# Designing a nanobody against a bacterial Ner domain protein

The target is a bacterial Ner winged helix-turn-helix DNA-binding domain-containing protein: MDKCQVVDIPSDLEKKREWIKYMLKIQGLSLAALGRKHKTSRQVVSTALYKPSPRWEHEIATALGMKPSEIWPERYDEEYEISLRHKEAS

The starting nanobody, numbered sequentially rather than by an antibody scheme: QVQLAESGGGLVQPGGSLRLSCSASGGKGKIDAMGWYRQAPGKQRELVASILLLGYERTNYADSVKGRFTISRDNVEKRVYLEMNNLKPEDTAVYYCNAFDSEGEYWGQGTQVTVSS

Computed backbone of the complex, before any changes:
Amino acid sequence: MDKCQVVDIPSDLEKKREWIKYMLKIQGLSLAALGRKHKTSRQVVSTALYKPSPRWEHEIATALGMKPSEIWPERYDEEYEISLRHKEAS
Amino acid sequence: QVQLAESGGGLVQPGGSLRLSCSASGGKGKIDAMGWYRQAPGKQRELVASILLLGYERTNYADSVKGRFTISRDNVEKRVYLEMNNLKPEDTAVYYCNAFDSEGEYWGQGTQVTVSS
Repeated sequence: MDKCQVVDIPSDLEKKREWIKYMLKIQGLSLAALGRKHKTSRQVVSTALYKPSPRWEHEIATALGMKPSEIWPERYDEEYEISLRHKEAS
Repeated sequence: QVQLAESGGGLVQPGGSLRLSCSASGGKGKIDAMGWYRQAPGKQRELVASILLLGYERTNYADSVKGRFTISRDNVEKRVYLEMNNLKPEDTAVYYCNAFDSEGEYWGQGTQVTVSS
């Protein structure tokens, strides 16, 4: 019987985005504050809420005290972040 | 449809203590987190303290209140407390209870805390 281990992160994408913003807010943070810390815009940081953005996924997850894979398990499977990133051929 | 009710506000002298209480009623799911915000006249609403109620309990405090305020919860009821010690005039504000569940964010009506000598 599992208990106390599960954080019930919404699977619906819109609700998950609201959950993330709320969890930042309740810890005195925000996407804007993370942007300021890294000398970038809120919009750049918020990209991670809509599409794979490994750097900003890590920054958001770190701020929440979580691993990125706990927030976006669909973006981090056994092949990890490499298999979910498009590698530009140059 | 969670309804939040605050109590415990009032007038207190500097250095005094107050304990705010917030009860949640209604709604069908678990409350994921609860917190306290405050808003002084002419200022923006700011987070004071928060507690994550789902999974592992985690608390957070604004720097201005660390060491003076303590958030806690009642394990049996949907209720959180804010124990405010060593109150200062700058703590004067309307204090709002806040909660979040699977359907969204909820706010109480607010309770006035006045610290004056």

Every structure and binding effect here comes from computation, and none from measurement.

## The CDR2 loop and CDR3 position 105

What happens when the binder's CDR2 receives S50->D and G55->P together? The starting design, which is the first baseline, has no reliable pose, so neither old residue has known contacts. Computed binding goes down, and the baseline stays. The variant has no reliable pose either, leaving no way to tell whether the added charge or the stiffer backbone is responsible.

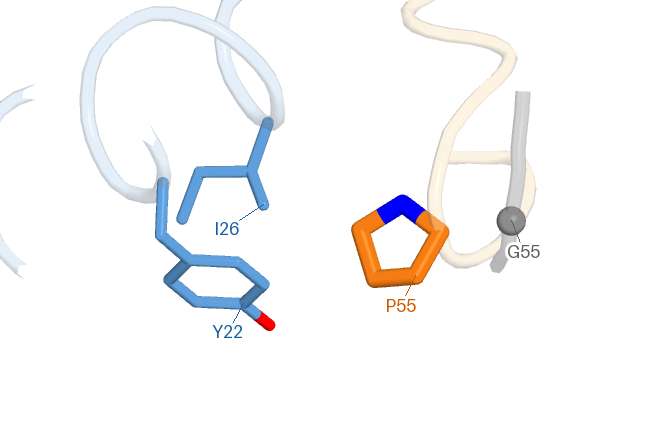
G55->P with target Y22 and I26, the old binder overlaid on the new pose; in all close-ups the old side chain is gray, the new one orange and target residues blue. Each close-up shows one of several predicted models, with close polar atoms joined by dashes; the text counts only contacts that most of the models share.

How does the binder fare with L52->F in CDR2 and E105->R in CDR3? Again, the old residues cannot be placed against the target. Predicted affinity falls, so both changes are dropped. One enlarges a hydrophobic side chain and the other reverses a charge, but the pose remains too uncertain to explain the result.

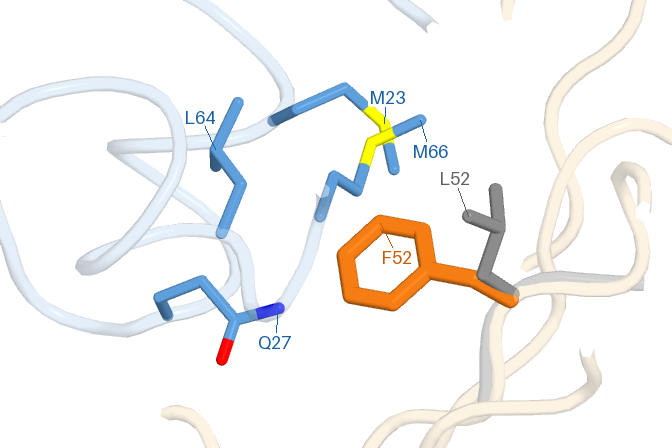
L52->F with target M23, Q27, L64 and M66, the old binder overlaid on the new pose.

What does L53->F do in CDR2? This leucine also has no contacts that can be trusted. Predicted affinity rises, and the variant becomes the baseline. The complex now has a credible pose, yet F53 only grazes the target's Q5 and V7. So little contact does not explain the gain; the ring may act indirectly, by shaping the loop.

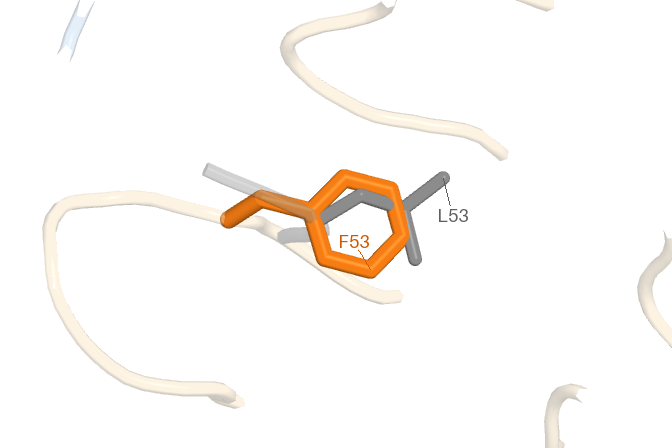
L53->F, the old binder overlaid on the new pose, with no target residue near enough to draw.

## CDR1 and CDR3 around the target's W19 and Y22

What follows from F100->T in CDR3, where the phenylalanine rests against the target's W19 and Y22? Computed binding goes down sharply, and F100 stays. The variant cannot be docked with any confidence. Threonine is much smaller and carries a hydroxyl, so it probably offers too little nonpolar surface to this aromatic stretch of helix.

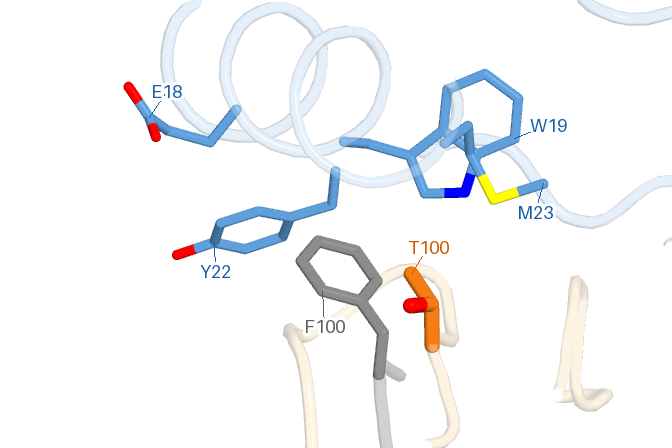
F100->T with target E18, W19, Y22 and M23.

How does A33->V play out in CDR1, where the alanine sits against the target's Y22 and M23? Predicted affinity falls steeply, and the change is discarded. No dependable pose remains. Valine is hydrophobic too, but its branched side chain likely needs more room than there is between the loop and the helix.

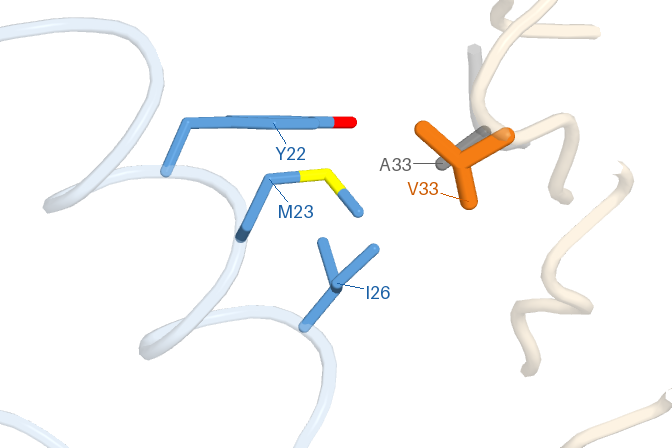
A33->V with target Y22, M23 and I26.

What is the effect of D32->N next door, where the aspartate hydrogen-bonds to the target's W19 and lies against M23? Computed binding holds about level, and the baseline keeps D32. Asparagine preserves both interactions and also leans on W19. Either side chain can accept a hydrogen bond from tryptophan, which suggests that the negative charge is dispensable.

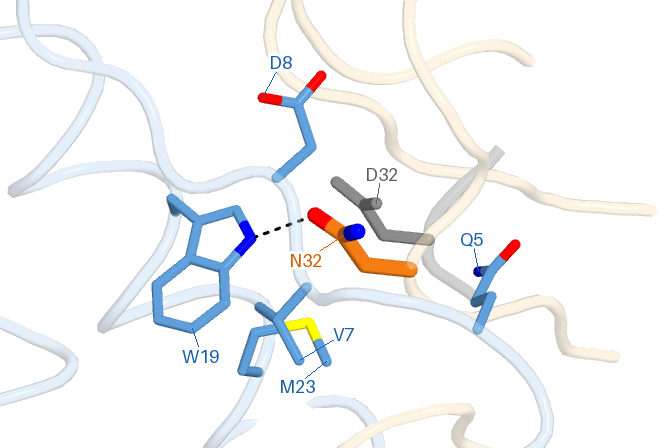
D32->N with target Q5, V7, D8, W19 and M23.

What comes of S102->P in CDR3, where the serine just brushes the target's D8, P10 and K15? Predicted affinity hardly moves, so the variant is not adopted. Proline makes the same faint contacts. The loop apparently accepts a more rigid backbone here and has little need of the hydroxyl.

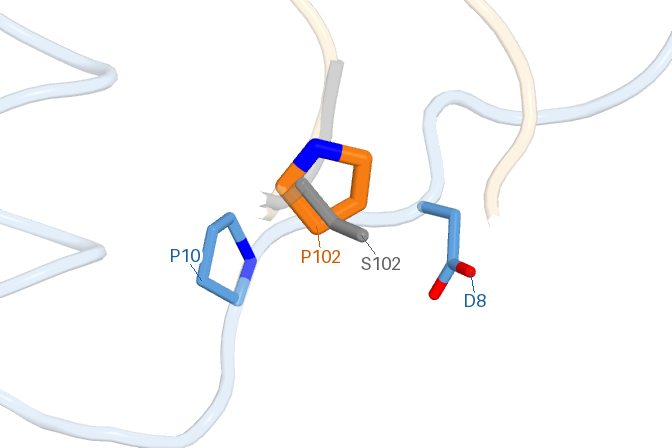
S102->P with target D8 and P10.

## CDR1 and the loops near the target's N-terminus

What does the binder make of G55->Y in CDR2, where the glycine has only glancing contact with the target's Q5 and V7? Computed binding is essentially unchanged, and G55 remains. The tyrosine reaches the target's M66 and E70 and lies against them. There is evidently room for a large side chain, but covering this partly charged surface seems to earn little.

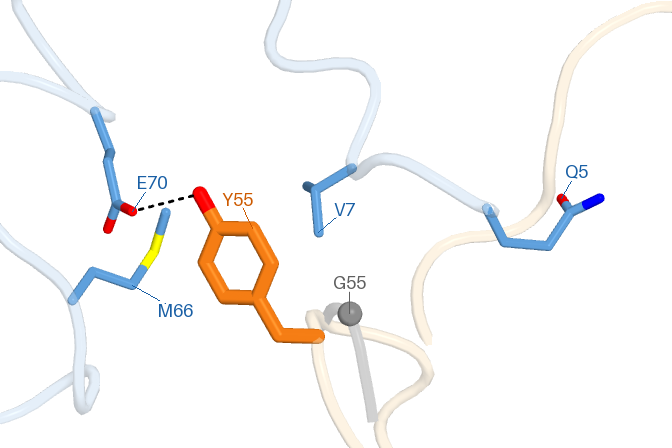
G55->Y with target Q5, V7, M66 and E70.

How do K30->I in CDR1 and G55->S in CDR2 work out together? The lysine skims the target's V6 and D8, and the glycine skims Q5 and V7. Predicted affinity stays about where it was, and neither change is kept. I30 settles against D8, S55 lightly touches K3, V7 and E70, and the binder's L54 loses its packing against the target's W19. Small gains and losses may cancel, though their separate effects are unknown.

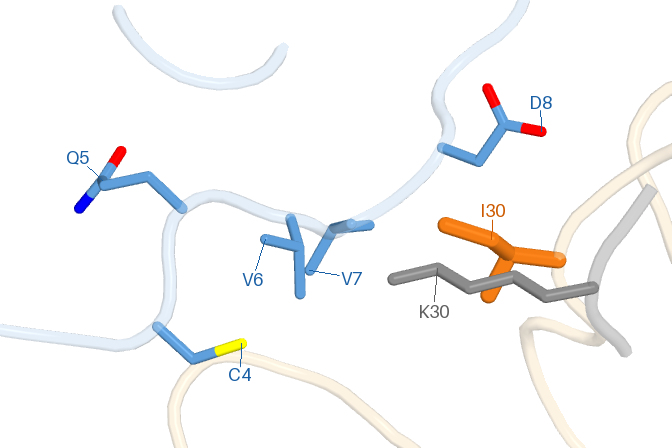
K30->I with target C4, Q5, V6, V7 and D8.

What about A33->G, which removes the binder's methyl group that rests on the target's Y22 and M23? Computed binding goes down, and alanine is retained. The pose becomes uncertain. Glycine gives up packing and may loosen the loop. Since valine does even worse, the likely explanation is a snug space suited to a single methyl group.

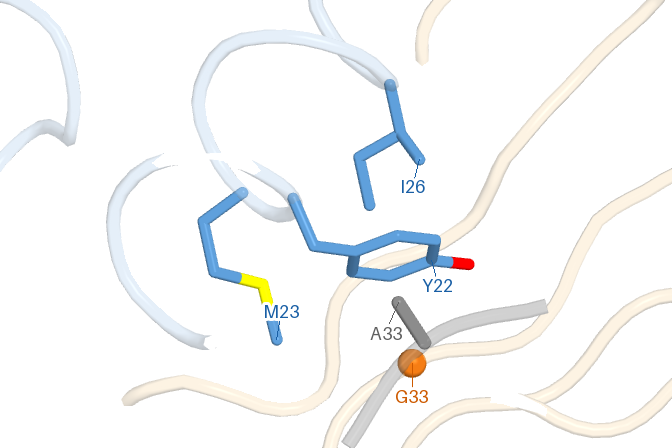
A33->G with target Y22, M23 and I26.

What results from pairing G55->R in CDR2 with S102->P in CDR3? The glycine is in marginal contact with the target's Q5 and V7, as is the serine with D8, P10 and K15. Predicted affinity rises, and both changes enter the baseline. R55 forms a salt bridge with the target's E70, while P102 only brushes P10 and K15.

The proline made no clear difference alone, so arginine is the likelier source of the gain, although it is not tested by itself. Tyrosine and serine also approached E70 without benefit, which points to the value of a long, positively charged side chain.

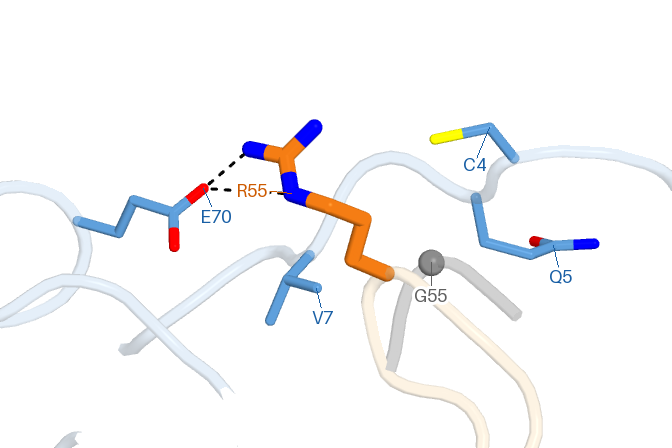
G55->R with target C4, Q5, V7 and E70.

How does K30->R compare, given that in this baseline the binder's lysine hydrogen-bonds to the backbone of the target's V6? Computed binding shows no real shift, and K30 stays. Arginine makes the same bond. Both are long, flexible donors and seem interchangeable here, while the earlier isoleucine variant hints that the position is tolerant more generally.

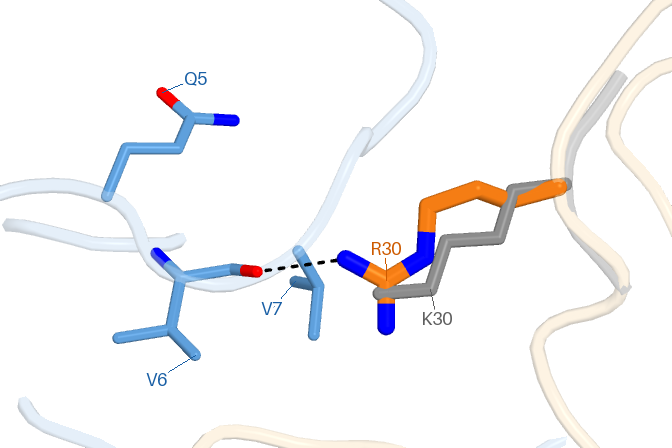
K30->R with target Q5, V6 and V7.

## CDR2 and CDR3 along the target's helices

What happens with R58->Y in CDR2, where the arginine hydrogen-bonds to the target's Q27 and the backbone of L64? Predicted affinity falls a long way, so R58 is kept. The variant has no trustworthy pose. L64 lies near the end of a helix, where exposed carbonyls suit a positively charged donor. Tyrosine, rigid and neutral, probably cannot reproduce that arrangement.

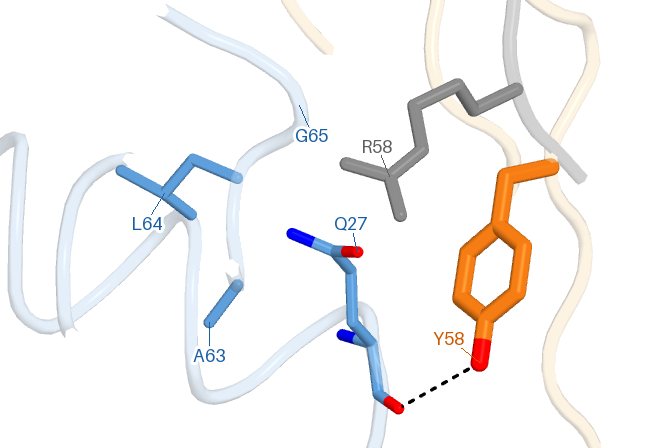
R58->Y with target Q27, A63, L64 and G65.

And Y56->D in the same loop, where the tyrosine makes no lasting contact with the target? Computed binding is much the same, and the baseline stands. Aspartate finds no steady partner either. The position probably faces solvent, which would explain why so different a side chain matters so little.

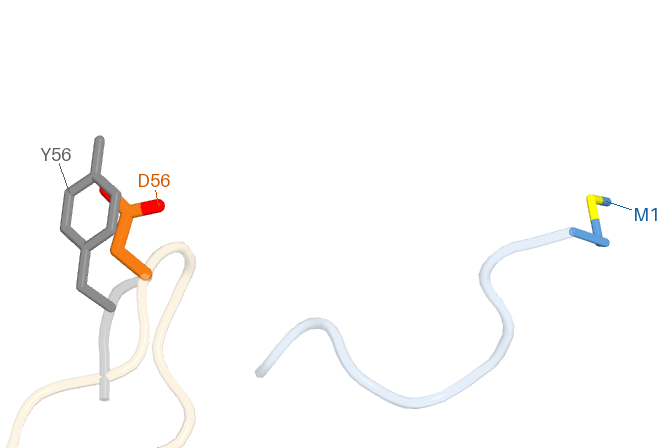
Y56->D with target M1.

What is the combined effect of L52->G in CDR2 and N98->L at the base of CDR3? The leucine nestles against the target's M23, I26 and Q27, while the asparagine lies against Y22 and hydrogen-bonds to it. Computed binding goes down heavily, and both changes are rejected. A reliable pose is no longer found. Glycine may leave a hydrophobic gap, and leucine cannot make the asparagine's hydrogen bond, but the loss cannot be pinned on either alone.

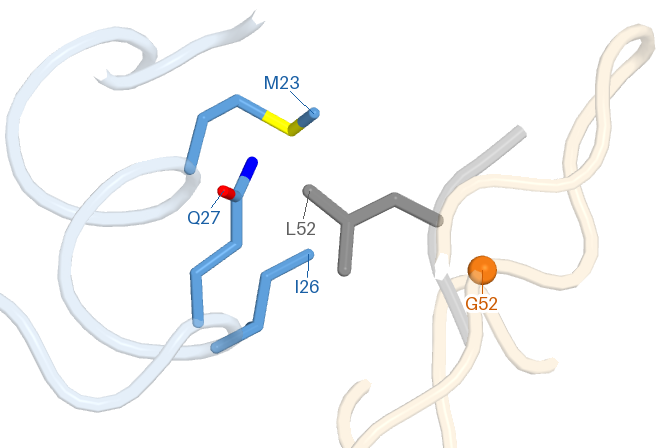
L52->G with target M23, I26 and Q27.

Where does F100->I lead, replacing the CDR3 ring that lies on the target's W19 and Y22? Predicted affinity rises markedly, and the variant becomes the baseline. I100 packs against Y22, M23 and I26, trading W19 for residues further along the helix. Nearby contacts shift too: the binder's D32 now packs against the target's W19, A33 against I26 and P102 against D8. The binder's Y37 loses touch with I26, and N98 gives up its hydrogen bond to Y22.

A compact hydrophobic side chain probably lets the loops seat better than the flat ring does. Threonine is also branched, yet fared badly on an earlier baseline, so the extra nonpolar bulk of isoleucine seems to matter.

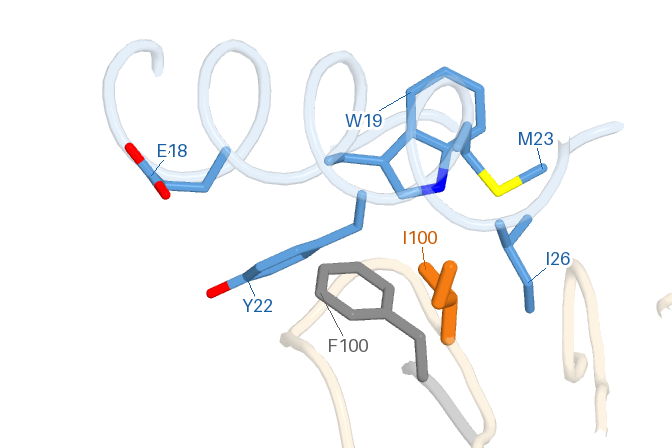
F100->I with target E18, W19, Y22, M23 and I26.

## The whole interface

The best design carries L53->F, G55->R, F100->I and S102->P. It has a confidently modelled interface and far higher predicted affinity than the start.

Its sequence is: QVQLAESGGGLVQPGGSLRLSCSASGGKGKIDAMGWYRQAPGKQRELVASILFLRYERTNYADSVKGRFTISRDNVEKRVYLEMNNLKPEDTAVYYCNAIDPEGEYWGQGTQVTVSS

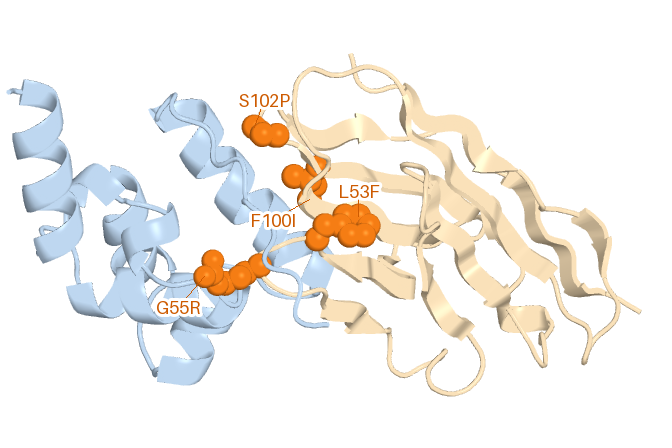
The whole final complex, with the target pale blue, the binder pale orange and side chains that differ from the start as orange spheres.

The predictions favor a close hydrophobic fit to the target's helical face of W19, Y22, M23 and I26. On the binder, that means isoleucine at 100 and alanine at 33. The binder's L52 and L54 extend this core, with L54 reaching the target's V7, L64 and M66. Binder residues L47, S50 and N60 cover the target's I26 and Q27, though their individual worth is untested.

Around the core, the predictions favor well-matched polar partners. Binder position 32 takes aspartate or asparagine to hydrogen-bond with the target's W19. Arginine at 55 pairs with the target's E70, and arginine at 58 bonds to the backbone of A63 and L64. The binder's E103 and E105 form salt bridges with the target's K15 and K25, but neither is varied alone. Phenylalanine is preferred to leucine at binder position 53, for unclear reasons, while positions 30, 56 and 102 tolerate the changes tried.

The computed results argue against enlarging or removing the binder's methyl group at 33, putting a small polar residue at 100, or replacing R58 with tyrosine. They also disfavor S50->D with G55->P, L52->F with E105->R, and L52->G with N98->L, each judged only as a pair.